# Recognizing a phage tail assembly protein with a helical minibinder

A loop methionine marks the binding site on this phage tail assembly protein from Pseudomonadota, offering a flexible, nonpolar side chain to a 78-residue minibinder.

Target sequence: MTQKAAQPDQAAIALDTPIQRGEQTITDVMLRKPRSGELRGLTLNDLLHMEAGALIKLIPRISTPMLTETDMNRLDPADLTQMGTAVAGFLLPRAMKAADSLPV

Starting binder: SDPAIVAKIEKLIAKAEKKVEYYEKKLEKAEAEEEKLEAEGAPAAALELVEAMIAKTEYRLLMTQFALRLFRNLYKAQ

In silico complex, binder last:
Amino acid sequence: MTQKAAQPDQAAIALDTPIQRGEQTITDVMLRKPRSGELRGLTLNDLLHMEAGALIKLIPRISTPMLTETDMNRLDPADLTQMGTAVAGFLLPRAMKAADSLPV
Amino acid sequence: SDPAIVAKIEKLIAKAEKKVEYYEKKLEKAEAEEEKLEAEGAPAAALELVEAMIAKTEYRLLMTQFALRLFRNLYKAQ
Repeated sequence: MTQKAAQPDQAAIALDTPIQRGEQTITDVMLRKPRSGELRGLTLNDLLHMEAGALIKLIPRISTPMLTETDMNRLDPADLTQMGTAVAGFLLPRAMKAADSLPV
Repeated sequence: SDPAIVAKIEKLIAKAEKKVEYYEKKLEKAEAEEEKLEAEGAPAAALELVEAMIAKTEYRLLMTQFALRLFRNLYKAQ
């Protein structure tokens, strides 16, 4: 996985395909764990089944820099998937996520 | 749909499928080792290492399965 180690409530995503925004080029996106209000209009089931429509709606709410729907619709599939698995990871129990760091 | 995007998604699916298979086999071996160590009455420290390997492999398998599911959803949308 290309995600960098971060606090349990954040995931740093280095984009395989940078996003062009006029003169700006976005190469890295930080996602944070969503607050319950940010899940409004979305279901946990859709997110854990990796429904693209749900991810396209959620990720703008939790990204820094803030991504737009247009950005989301043009994302490299690998980048969208990296973000989607980070979201799924935020929804898993903390103990399960901690297993990735075990020294084995 | 854009043929370059479809081809990229196909490659990502194939790569994720191979990773799922890798982690499934790794998990199978670790579970068999745990069973063997339990039958031998191995020290707790040895069992703890195998249990840690199992937990880590289970997490990585799950995350790879999430990725594979998303790639397949994207492929179907093409």

That methionine, target M50, meets the binder's second helix, which also reaches the target's C-terminal tail. The binder's first helix lies beside target D76, P77 and A78. All structures and binding effects here are computed, not measured. Each variant changes the current lead, the best binder so far, beginning with the starting design.

## L62S+L74T

On the second helix, binder L62 rests against target L92, and binder L74 against target P77 and L80. The L62S+L74T variant is predicted to lose much of its affinity. No reliable complex emerges, plausibly because small polar side chains cover these nonpolar patches poorly.

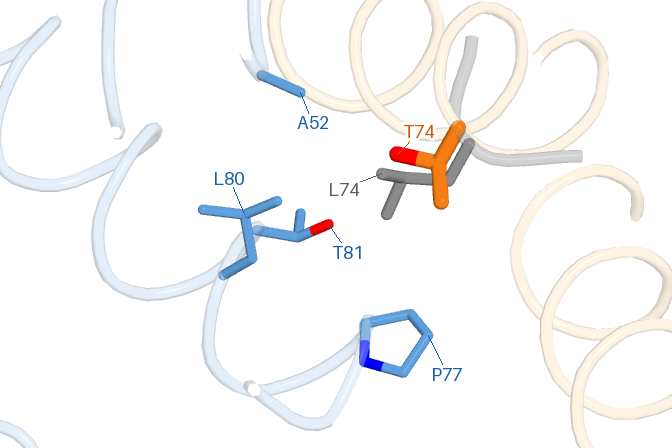
L74T beside target P77, L80 and T81, with the old side chain gray, the new one orange and target residues blue. Only one of the repeated predictions is pictured each time, with dashes for its possible hydrogen bonds; the text follows the consensus of the predictions, so the two can differ.

## K8M+F66Y

Binder K8 forms a salt bridge with target D76, while binder F66 sits among target L48, M50, A88 and L92. The variant shows far poorer predicted binding, and its placement is uncertain. Either losing the charge pair or forcing a hydroxyl into nonpolar surroundings could be responsible.

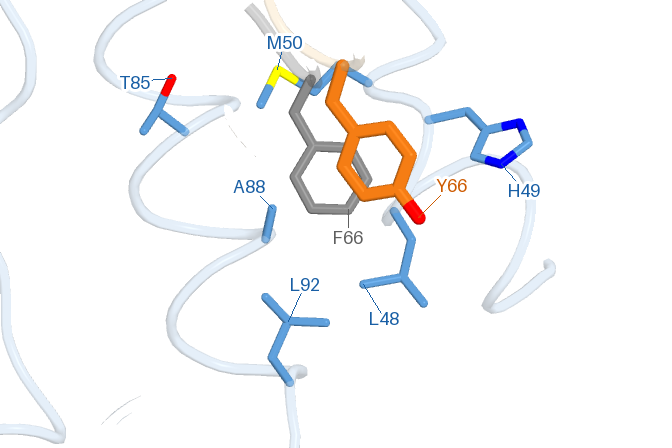
F66Y among target L48, M50, A88 and L92.

## K56R+L74K

Binder K56 lies along target A99, D100 and V104 and hydrogen-bonds to the backbone of L102 and V104. Binder L74 covers target P77 and L80. Relative to the current lead, K56R+L74K makes a much poorer predicted binder, with no dependable binding geometry. Arginine may fit the tail badly, or the new lysine may bring charge to a nonpolar patch.

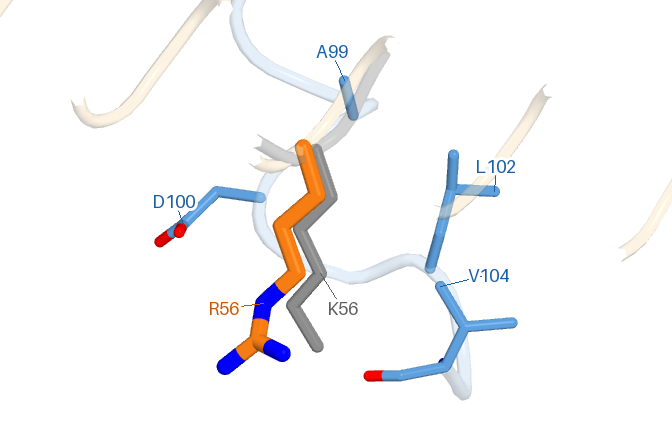
K56R, overlaid on the lead's pose, near target A99, D100, L102 and V104.

## M53W+L74T

Binder M53 touches target V104, and binder L74 meets target P77 and L80. This variant loses affinity in the prediction, and its contacts cannot be assigned. Every variant replacing L74 fares worse, which suggests that the leucine matters, although each carries a second change.

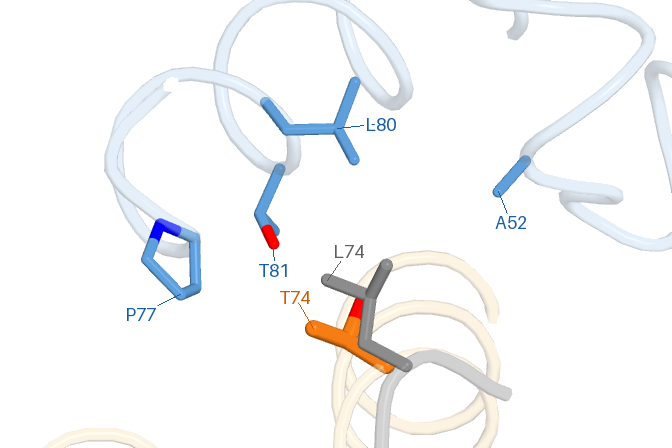
L74T, from M53W+L74T, near target P77, L80 and T81.

## K15E

Binder K15, on the first helix, has no persistent contact with the target. The K15E variant shows essentially unchanged predicted binding. Glutamate also stays clear of the target, which probably explains why the charge reversal is tolerated. The change is not kept.

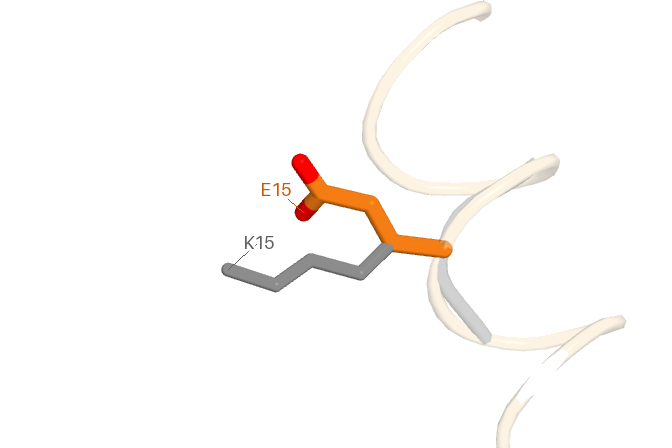
K15E, with no target residue near enough to draw.

## N73Y

Binder N73 hydrogen-bonds to the backbone of target H49 and M50. Compared with the current lead, N73Y is expected to bind far more weakly. No trustworthy pose is found. A compact amide suits an exposed loop backbone, and tyrosine is probably too long to reproduce its bonds.

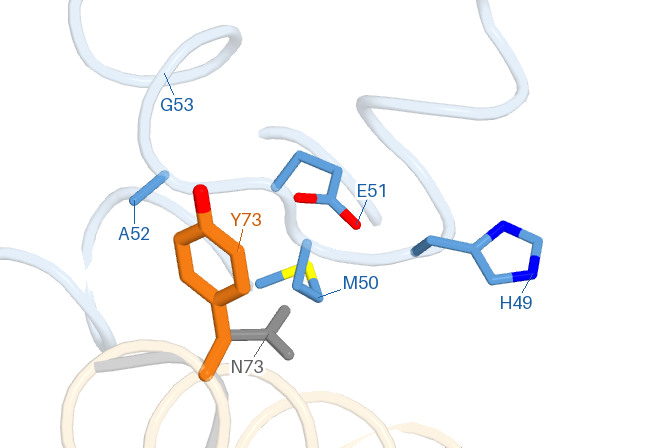
N73Y, overlaid on the lead's pose, beside target H49, M50 and E51.

## L12M+R60L

Binder L12 contacts target P77 and A78, and binder R60 forms a salt bridge with target D100. The variant suffers a large loss of computed affinity and cannot be placed with confidence. The missing charge pair is a plausible cause, but L12M may contribute.

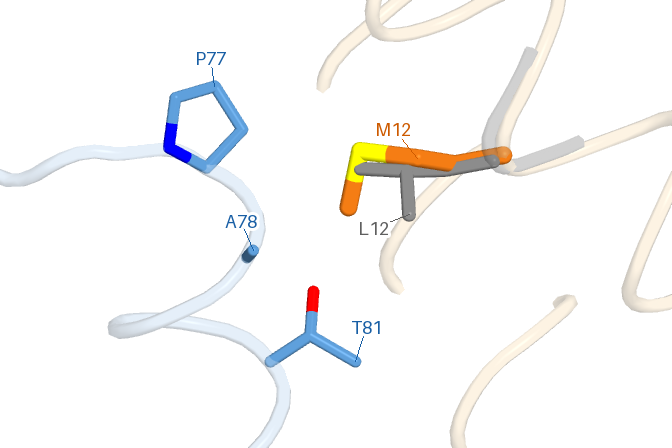
L12M near target P77, A78 and T81.

## L70Q

Binder L70 nestles among target M50, L55, L80 and T81. The L70Q variant shows poorer modelled binding, so the starting design remains the lead. The bound arrangement is unclear, but this largely nonpolar pocket would probably not repay an amide for the water it sheds.

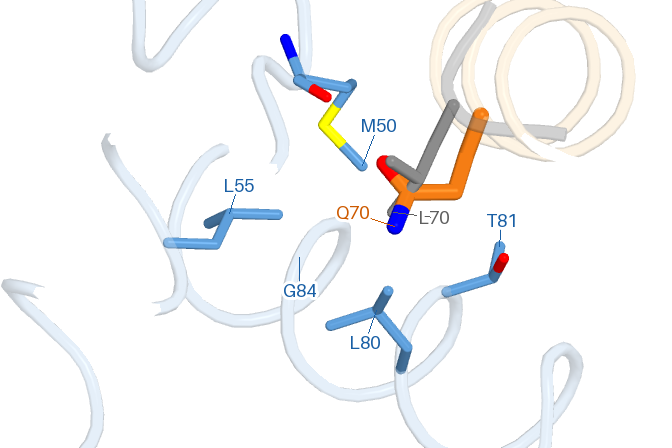
L70Q among target M50, L55, L80 and T81.

## L70M

The same binder leucine, facing target M50, L55, L80 and T81, now becomes methionine. Relative to the current lead, L70M makes a better predicted binder and is carried forward. Methionine keeps those neighbors and also reaches target A52. Taken with L70Q, this suggests that a longer, flexible side chain helps provided it stays nonpolar.

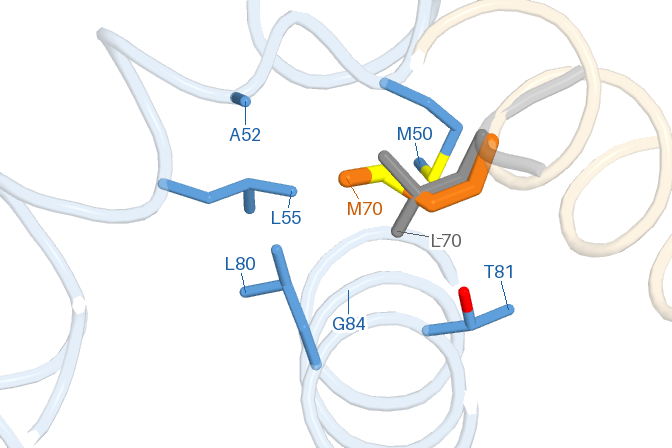
L70M among target M50, A52, L55, L80 and T81.

## F71Y

Binder F71 leans on target T81. The F71Y variant is predicted to gain affinity and becomes the current lead. Tyrosine meets the same threonine with no new hydrogen bond evident, so the contacts do not explain the gain.

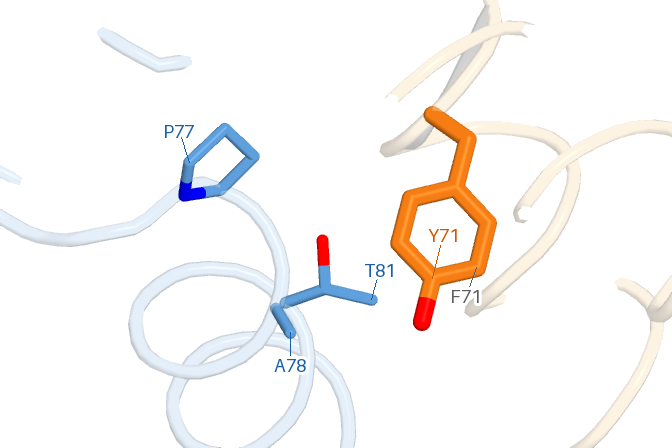
F71Y beside target P77, A78 and T81.

## L12T+Y59F

Binder L12 now touches target A78, while binder Y59 lies against target L92, M96, K97 and D100. The variant shows much poorer computed binding and is set aside.

F59 retains the tyrosine's neighbors, but T12 leaves the interface. Binder K8, I9 and M70 lose target D76, P77 and A52, respectively, although binder R69 gains a hydrogen bond to target H49. Either the loosened first helix or the missing hydroxyl might account for the loss.

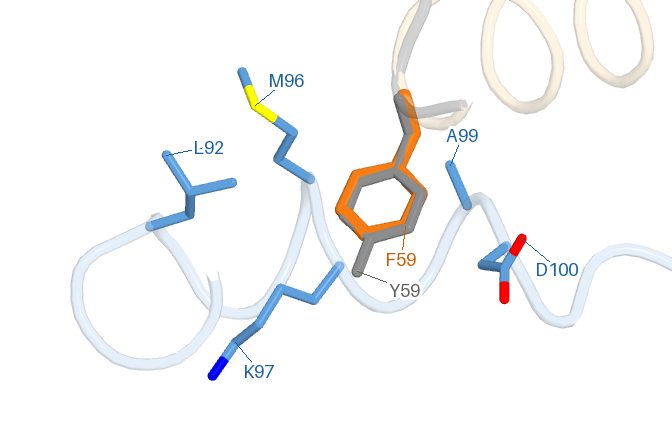
Y59F against target L92, M96, K97 and D100.

## F66W+A67S

Binder F66 contacts target L48, M50, A88 and L92, while binder A67 only grazes target T81 and T85. Against the current lead, F66W+A67S yields a far poorer predicted binder and is dropped.

Tryptophan keeps the same partners and adds a hydrogen bond to the backbone of target L48. Serine remains marginal, and binder M63 loses contact with target G89. The larger ring may shift the helix, or serine may be unfavorable here. An added hydrogen bond evidently does not guarantee a better design.

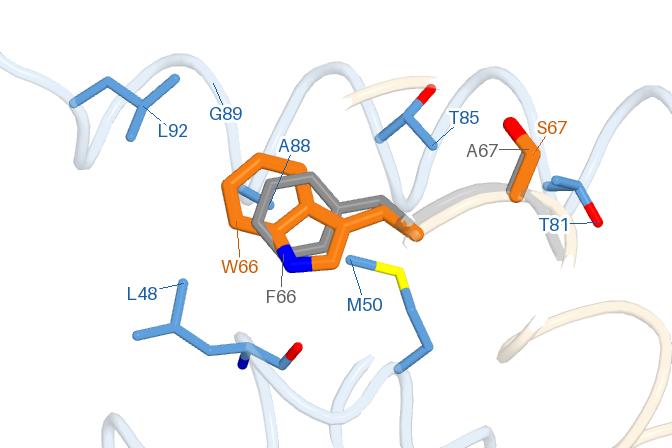
F66W+A67S near target L48, M50, T81, T85, A88 and L92.

## K19E

Binder K19, on the first helix, makes no lasting target contact. The K19E variant roughly keeps its predicted affinity, and the lead stands. Glutamate likewise finds no partner, as expected for a position outside the interface.

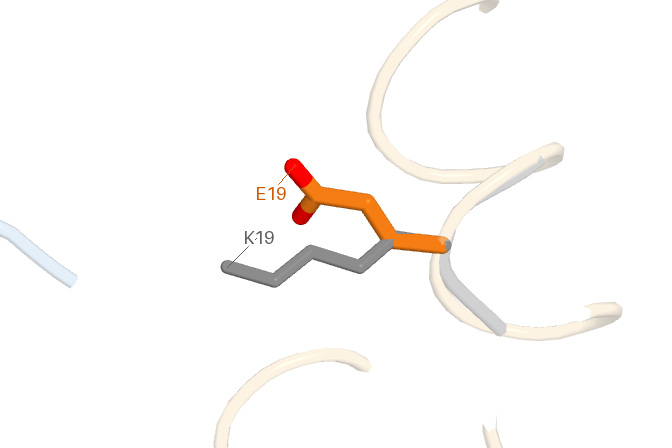
K19E, with no target residue within drawing range.

## A67P

Binder A67 brushes target T81 and T85 from within the second helix. The A67P variant shows better predicted binding and takes the lead.

Proline settles against target T85, as does binder F66, and binder R69 hydrogen-bonds to the backbone of target L48. Meanwhile, binder K8, I9 and L12 let go of target D76, P77 and A78. Proline lacks a backbone NH and usually strains a helix, but here a small distortion may seat the second helix better.

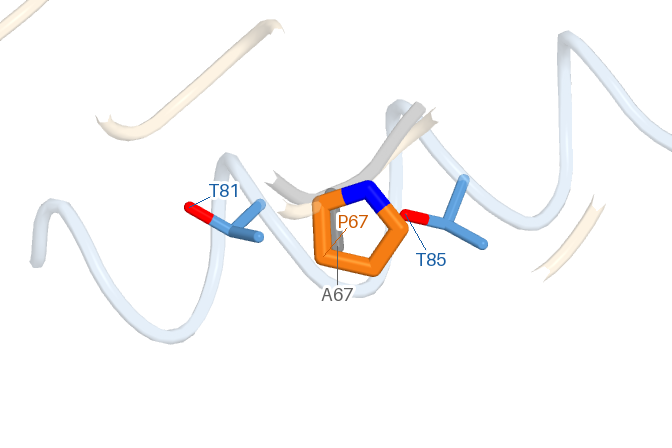
A67P beside target T81 and T85.

## L12H+L62I

Binder L12 now has no steady partner, and binder L62 touches target L92. Relative to the current lead, L12H+L62I is predicted to bind better, and both changes are kept.

Isoleucine reaches target M96 as well as L92, while histidine stays off the interface. Binder F66 trades target L92 for M50, and binder P67 moves from target T85 to T81. Repacking around isoleucine seems the likelier cause, though neither change is tested alone.

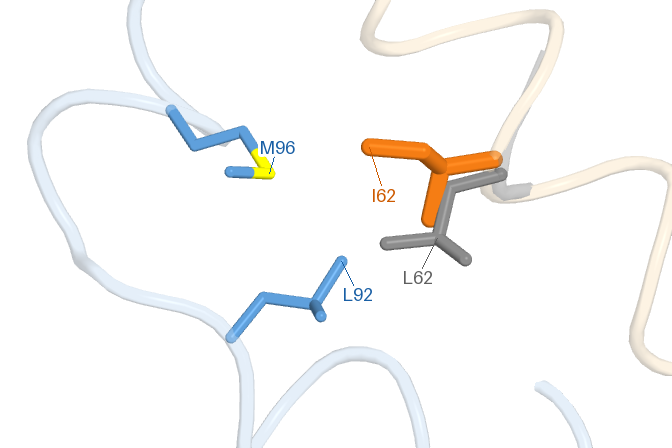
L62I beside target L92 and M96.

## K56L

Binder K56 still runs along target A99, D100 and V104, bonding to the backbone of L102 and V104. The K56L variant loses predicted affinity sharply and is not kept.

Leucine only skims target A99 and L102. Binder A52 loses target V104, and binder Y59 loses target M96 and D100. Lysine's amino group probably pins the tail in place. The earlier K56R+L74K result hints that positive charge alone may not suffice, though it does not isolate arginine.

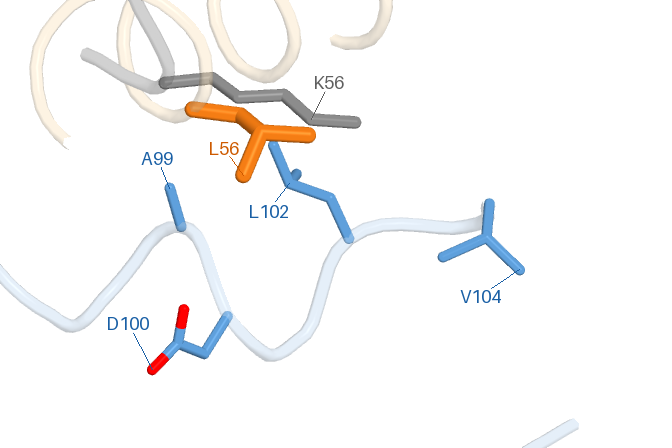
K56L near target A99, D100, L102 and V104.

## L12H+L62I+A67P+L70M+F71Y

The best design combines these changes. It has a confidently modelled interface and is predicted to bind far better than the start.

Final binder: SDPAIVAKIEKHIAKAEKKVEYYEKKLEKAEAEEEKLEAEGAPAAALELVEAMIAKTEYRLIMTQFPLRMYRNLYKAQ

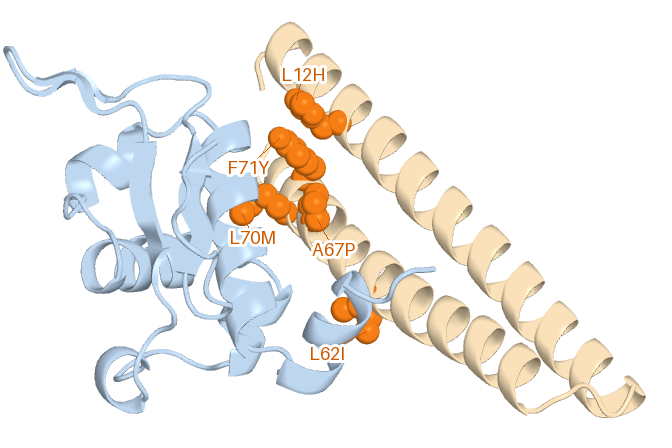
The final complex, with the target pale blue, the binder pale orange and side chains that differ from the start as orange spheres.

## What the target wants

The predictions favor an interface carried by the binder's second helix, with a mostly nonpolar center. Binder M70 suits the pocket of target M50, L80 and T81, and binder F66 the patch around target L48 and A88. Binder Y59 and I62 cover target L92 and M96. Near target T81, proline is preferred to alanine at binder position 67, and tyrosine to phenylalanine at 71.

Polar anchors flank this center. Binder R69 and N73 bond to the target backbone from L48 to M50. At the other end, binder K56 holds the tail's backbone and binder R60 pairs with target D100.

The predictions disfavor a polar amide at binder position 70, a bulky ring at 73 and leucine at 56. Paired changes also caution, less firmly, against enlarging F66, removing R60 or the Y59 hydroxyl, and making positions 62 or 74 polar. Reversing the charge at binder position 15 or 19 makes little predicted difference.